User: The target is a glutathione transferase from Aspidochirotida.

Target sequence: MASYKLIYFNAMGRGEGPRLMFKVAGIEFEDYRIPDENWPEFKKTILHGMVPILEVNGKRLIQTLAICRYIAREAGFYGSSNWESARIDSICETIVDYEHDVDRLWRPDETDETKATVKKRYIEKKIPKVYGILETMLKENKDGNAFFVGDKISLADFHVFVFIDVTLRTHFPSDYDPKDFPKLASHVKRMKDIPQIKAWLEKRPNTAF

Starting minibinder sequence: SLTAEALSYLRSRIGEETTLEEVARIVREAMEKYSEILSPPAREFLEKFVKYPEVTRDKLLSAR

In silico complex, binder last:
Amino acid sequence: MASYKLIYFNAMGRGEGPRLMFKVAGIEFEDYRIPDENWPEFKKTILHGMVPILEVNGKRLIQTLAICRYIAREAGFYGSSNWESARIDSICETIVDYEHDVDRLWRPDETDETKATVKKRYIEKKIPKVYGILETMLKENKDGNAFFVGDKISLADFHVFVFIDVTLRTHFPSDYDPKDFPKLASHVKRMKDIPQIKAWLEKRPNTAF
Amino acid sequence: SLTAEALSYLRSRIGEETTLEEVARIVREAMEKYSEILSPPAREFLEKFVKYPEVTRDKLLSAR
Repeated sequence: MASYKLIYFNAMGRGEGPRLMFKVAGIEFEDYRIPDENWPEFKKTILHGMVPILEVNGKRLIQTLAICRYIAREAGFYGSSNWESARIDSICETIVDYEHDVDRLWRPDETDETKATVKKRYIEKKIPKVYGILETMLKENKDGNAFFVGDKISLADFHVFVFIDVTLRTHFPSDYDPKDFPKLASHVKRMKDIPQIKAWLEKRPNTAF
Repeated sequence: SLTAEALSYLRSRIGEETTLEEVARIVREAMEKYSEILSPPAREFLEKFVKYPEVTRDKLLSAR
């Protein structure tokens, strides 16, 4: 049985997807939240100076999506065929495009006026657009009443959930709600109602992001 | 929330090239700017950010 240690900050951020996947899979892992006072010295031990890191039997794997795919393969969350795996990746890559746009909102090299204009456009145009795409993709599988791909939960479901309930909620708490996209909204609720996710959301550390 | 506004202020001003002295200064600015509306728990979080500017910058960058 492999030993898993997820190394991240005391934050949801890019650590939350891996945590949720481990919890739903019933795979034991160490949720190592780096103490603030230890970070400068700990950072020196990291090849690229960044987290999250997944340690598997003491061997370090870097890059959030690589970590997510590793866990998905171990947990059976990566589809039942090459086609289903490709569909899962297609959904995740669609979200990555919109995550890059969120990163642009917070770049200090932009003027405050430009940031406000870009933020308003993201809320008014980009969020409804990506939600519409996700609503369509979800409805293509069992009329949107189940999972994004195939017959069981996959990385696509976790990644969409984290994008909405972690990324967009913490950046745009007043504007993130997918209420106008009924299948997507129901899917988010179904994810929260998964017993292991429900328990985690109740017990996890309280962090701003 | 009040925490969300202060975090937005920090995210918009702190990047990869921001020095640790600048990070500490920017967090203090946010605490002053939002002083009348920060709850005690939110102020405590920001005080920790002032104490540990490298983790502050890197945590914010990681969670963008």

Reply: All structures and binding effects here are computed estimates that experiments would have to confirm.

User: Does the binder edit D58→Q weaken or strengthen association with the target?

Reply: It weakens predicted binding greatly, so the starting design remains the baseline. D58, in the binder's fourth helix, lies against target F9 and W39, hydrogen-bonds to W39 and forms a salt bridge with target K43. Glutamine can hydrogen-bond but has no charge to pair with the lysine. That loss may be responsible, although the variant cannot be placed reliably on the target.

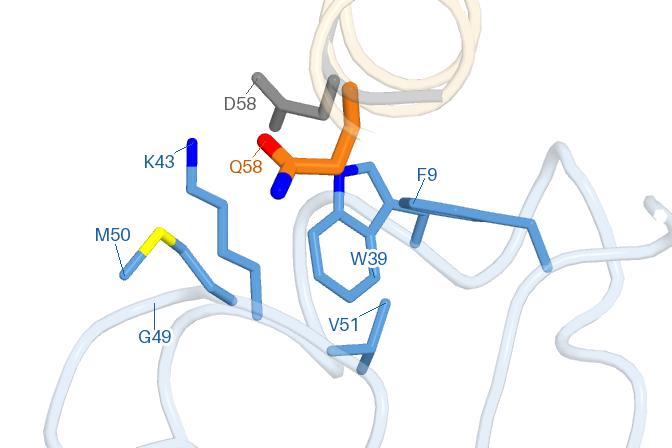
D58→Q is overlaid on the earlier pose, with the old side chain gray, the new one orange and target residues, including F9, W39 and K43, blue. In every panel, a dashed line is a polar contact in that particular model; some don't hold up in repeat predictions, and the text doesn't count them.

User: Is my colleague right that R57→D binds more poorly than the baseline?

Reply: Yes, far more poorly in the prediction, and the edit is dropped. R57, also in the fourth helix, sits near the positive charge of target K43, so an acid might seem a better neighbor. Yet the variant has no dependable binding pose, and the contacts do not explain why.

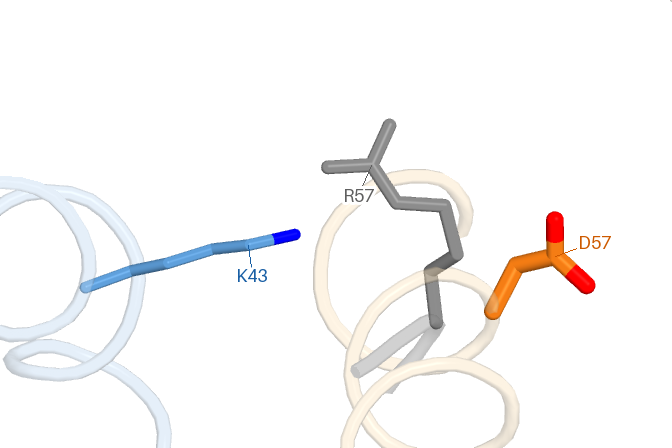
R57→D is shown beside target K43.

User: Is the D58→R variant a stronger binder than the baseline?

Reply: No, it is predicted to be much weaker, so D58 stays. Its placement is too uncertain to assign new contacts, but arginine probably turns the attraction to target K43 into repulsion while adding bulk beside target F9 and W39.

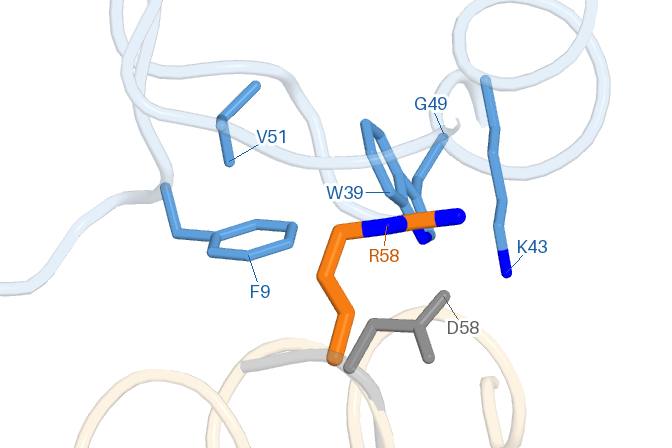
D58→R is overlaid on the earlier pose near target F9, W39 and K43.

User: If the binder carried P41→E, would its binding get stronger?

Reply: Yes, predicted binding gets stronger, and this becomes the baseline. Position 41 is in the binder's third helix, and neither residue keeps a consistent target contact in this comparison. Elsewhere, binder S12 now touches target W106, and the backbone of binder R64 hydrogen-bonds to target R14. Replacing proline may help the helix settle, which would make the benefit indirect.

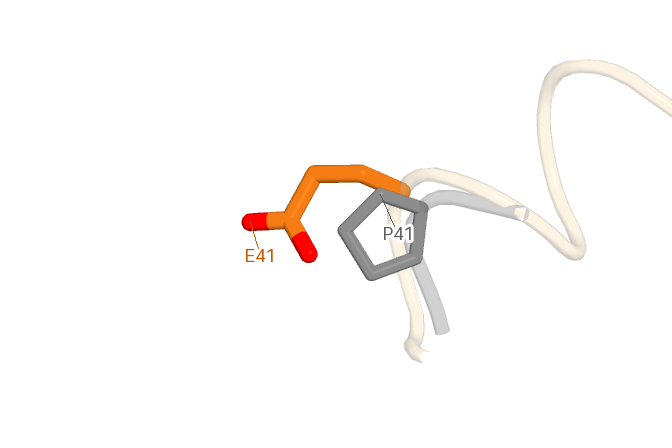
P41→E is shown with no target residue near enough to draw.

User: Does S62→Y weaken or strengthen the association?

Reply: It strengthens the modelled association and is carried forward. S62, in the binder's fourth helix, hydrogen-bonds to target Y8 and rests against Y8 and F9. Tyrosine exchanges those contacts for one with target M50, keeping the backbone hydrogen bond to target R14. Among other shifts, binder L2 gains a backbone hydrogen bond with target A208, while binder A63 loses contact with target F209. The gain may therefore reflect how the whole binder sits.

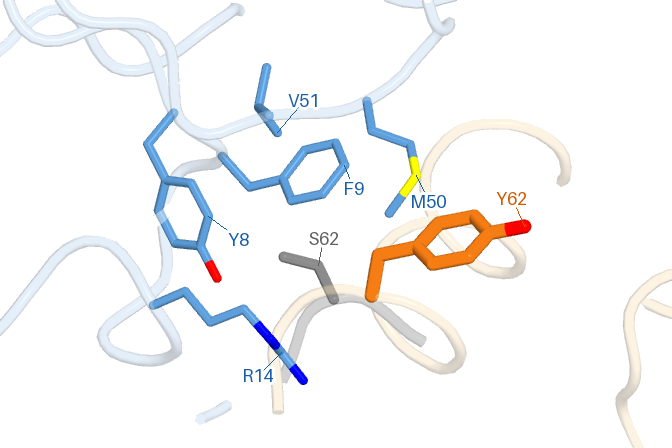
S62→Y is shown among target Y8, F9, R14, M50 and V51.

User: My colleague thinks R11→F binds more poorly than the baseline. Is that true?

Reply: No, it is predicted to bind more strongly and becomes the baseline. In the binder's first helix, R11 lies against target W106 and H171 and hydrogen-bonds to H171. Phenylalanine gives up that bond but still touches both rings, suggesting that an uncharged, hydrophobic side chain suits this patch. Binder R64 also gains contact with target W106, while binder F49 and K59 lose theirs with target F209.

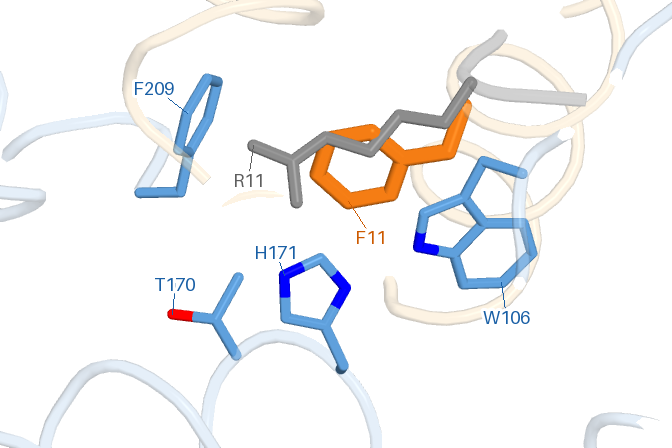
R11→F is shown with target W106, T170, H171 and F209.

User: Is the V55→R variant a stronger binder than the baseline?

Reply: No, its computed binding is weaker, and the baseline stands. V55, in the binder's fourth helix, fits against target F9, D36 and W39. Arginine retains the last two and adds a salt bridge to D36, but loses F9. The new charge pair apparently does not repay the cost of accommodating such a long, polar side chain.

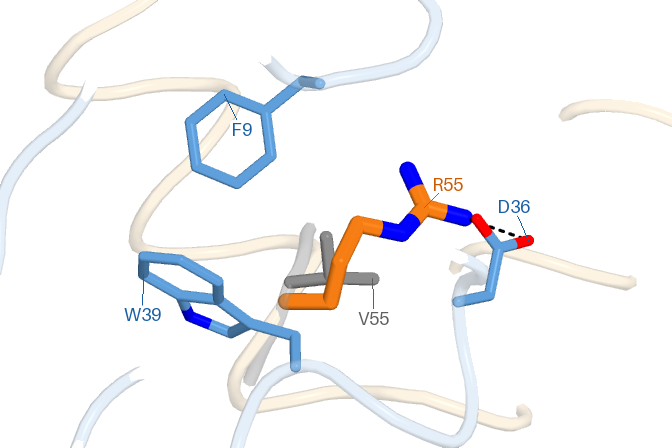
V55→R is shown beside target F9, D36 and W39.

User: If the binder carried L2→W, would it bind more strongly?

Reply: No, binding is expected to weaken instead, so L2 stays. In the binder's N-terminal loop, this leucine rests against target A208, and their backbones share a hydrogen bond. Tryptophan holds no lasting contact, and binder S1 also loses its backbone hydrogen bond to target N206. The large ring may keep this end of the binder from lying along the target's tail.

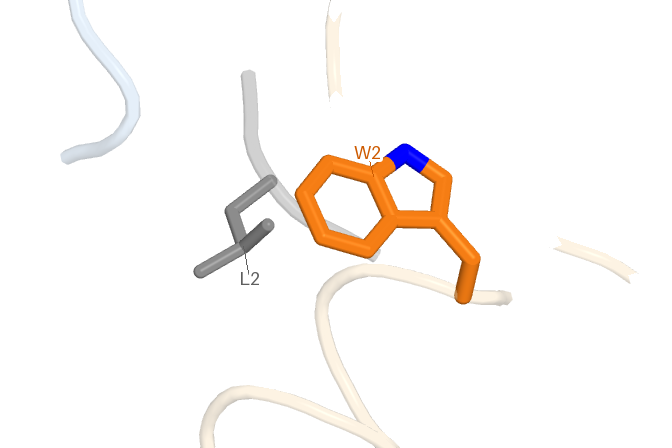
L2→W is shown with the old binder overlaid on the new pose and no target residue near enough to draw.

User: Does V55→A weaken or strengthen the association?

Reply: It strengthens it in the prediction, and alanine joins the baseline. It still touches target D36 and W39 but no longer reaches target F9, and binder K48 loses its salt bridge to target D36. Those losses do not account for an improvement. One possibility is that a smaller side chain lets the fourth helix sit more comfortably.

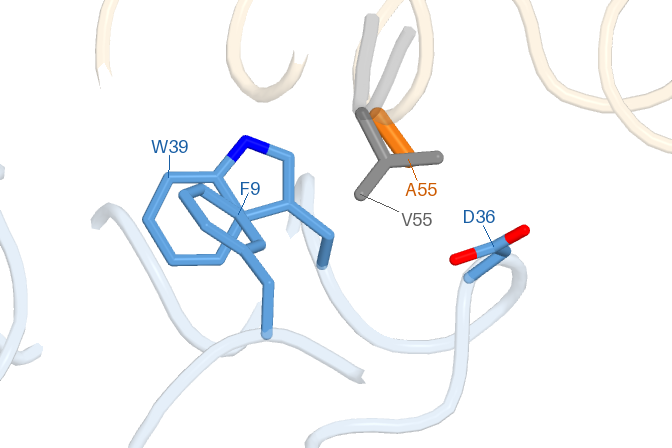
V55→A is shown with target F9, D36 and W39.

User: Is it true, as my colleague thinks, that Y62→S binds more poorly than the baseline?

Reply: No, predicted binding is stronger, so serine is carried forward. It gives up tyrosine's contact with target M50 and again lies against target Y8 and F9, hydrogen-bonding to Y8 and, through its backbone, to target R14. Binder S8 and S12 gain hydrogen bonds to target K119 and R107, respectively.

This reverses an earlier favorable edit, but the binder now carries R11→F + V55→A. The preference at position 62 may depend on that background, though these comparisons do not establish the cause.

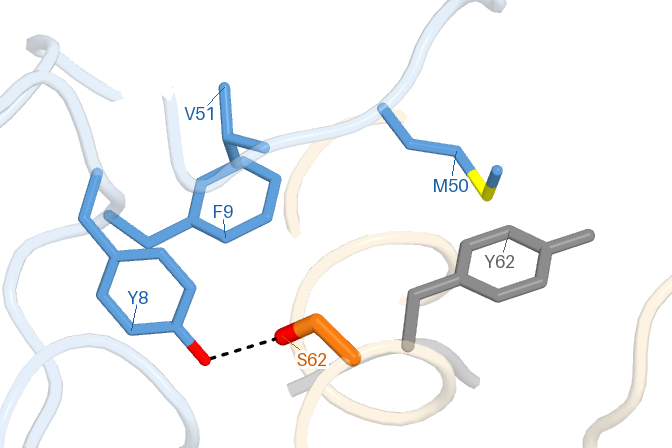
Y62→S is shown among target Y8, F9, M50 and V51.

User: Is the E41→Q variant a stronger binder than the baseline?

Reply: No, the two are predicted to be about equivalent, and E41 stays. In the current baseline, binder E41 hydrogen-bonds to target N206. Glutamine does the same, although binder F45 loses contact with that asparagine. Either an acid or an amide can make this bond, so the charge seems dispensable.

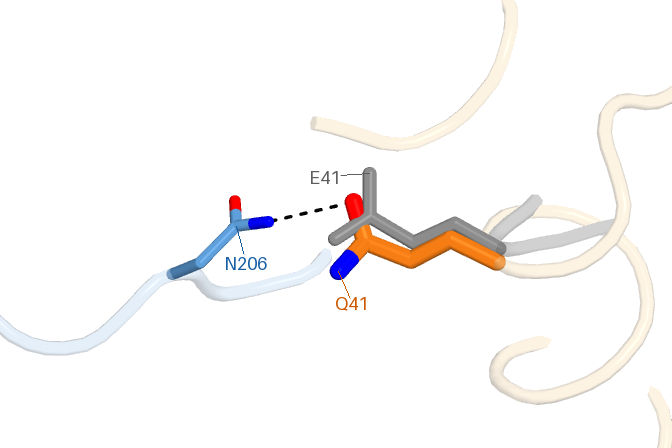
E41→Q is shown beside target N206.

User: If the binder carried A55→L, would its binding get stronger?

Reply: No, modelled binding weakens, and alanine is retained. Leucine keeps the contacts with target D36 and W39 and also reaches target F9, while binder S12 loses its backbone hydrogen bond with target R107. Together with the valine and arginine results, this suggests that compactness matters more here than touching F9.

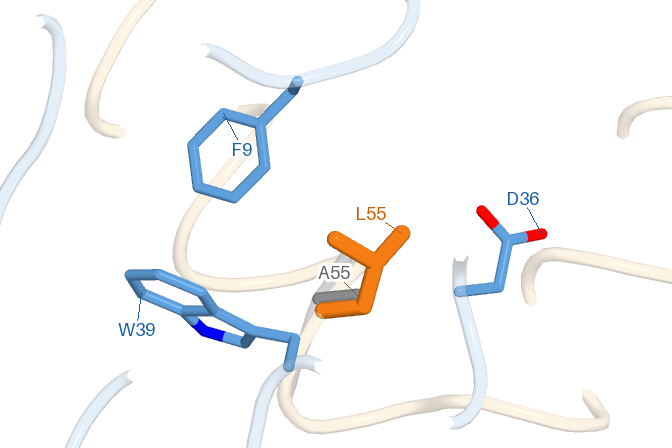
A55→L is shown against target F9, D36 and W39.

User: Does F11→V weaken or strengthen the association?

Reply: Neither, to any clear degree in the prediction, so F11 stays. The binder's phenylalanine now lies against target T170, H171 and F209. Valine touches target W106 instead, while binder L7 picks up target T170. This patch seems able to accommodate hydrophobic side chains in more than one arrangement.

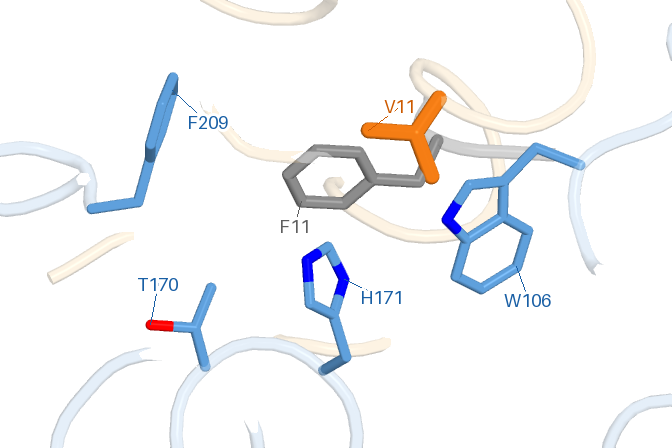
F11→V is shown with target W106, T170, H171 and F209.

User: My colleague expects S62→N to bind more poorly than the baseline. Do you agree?

Reply: No, computed binding is comparable, and the baseline is unchanged. Asparagine preserves serine's contacts with target Y8, F9 and R14 and adds a hydrogen bond to the backbone of target V51. Losses elsewhere may offset that bond, including the contacts of binder K59 with target A11 and F209.

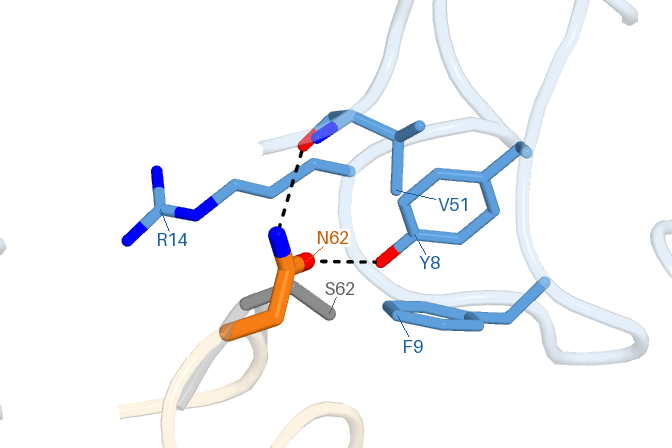
S62→N is shown among target Y8, F9, R14 and V51.

User: Is the D58→V variant a stronger binder than the baseline?

Reply: No, it is predicted to be weaker, so aspartate stays. Valine still rests against target F9 and W39, but can form neither the hydrogen bond to W39 nor the salt bridge with target K43. As with glutamine and arginine, the likely cost is losing a well-placed carboxylate.

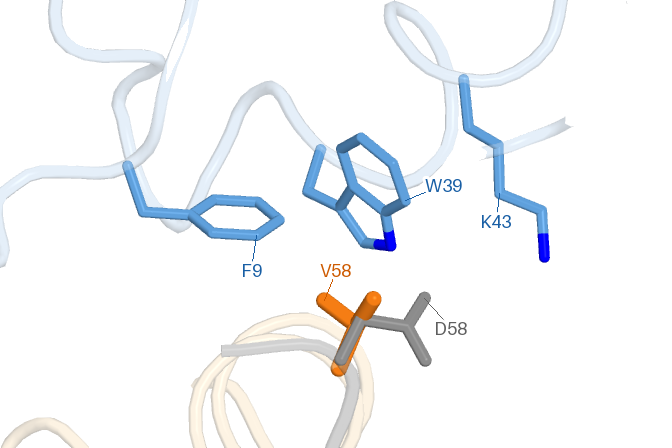
D58→V is shown beside target F9, W39 and K43.

User: Which design ranks best overall, and what does this target want from a binder?

Reply: The best carries R11→F + P41→E + V55→A and is predicted to bind far better than the starting design, with a confidently modelled interface.

Final sequence: SLTAEALSYLFSRIGEETTLEEVARIVREAMEKYSEILSPEAREFLEKFVKYPEATRDKLLSAR

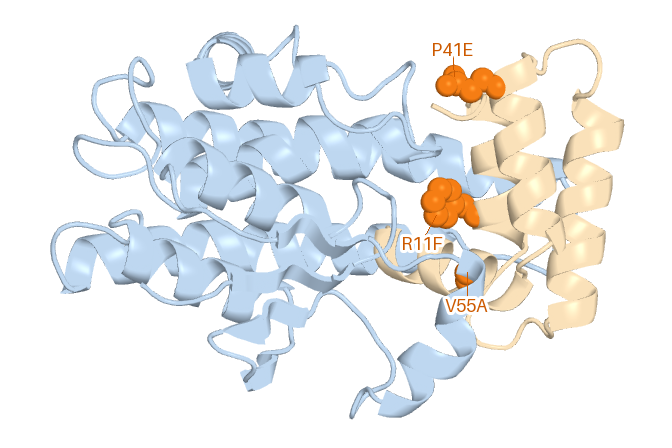
The final complex is shown with the target pale blue, the binder pale orange and the side chains that differ from the start as orange spheres.

The predictions favor a fourth helix with aspartate at binder position 58, where it meets target W39 and K43, and a small residue such as alanine at 55. Binder E54 and K59 add salt bridges to target K43 and D36, respectively, though no trial tests them. At 62, serine or asparagine suits the final background, each hydrogen-bonding to target Y8, whereas tyrosine's advantage appears only in an earlier one.

Elsewhere on the binder, they favor a hydrophobic residue at 11, with phenylalanine and valine comparable, and glutamate or glutamine at 41, within reach of target N206. Leucine at 2 suits the backbone pairing with target A208.

The predictions argue against replacing binder D58, adding bulk at 55, placing tryptophan at 2, or keeping arginine at 11 or proline at 41. They also strongly disfavor aspartate at 57, despite the target lysine nearby.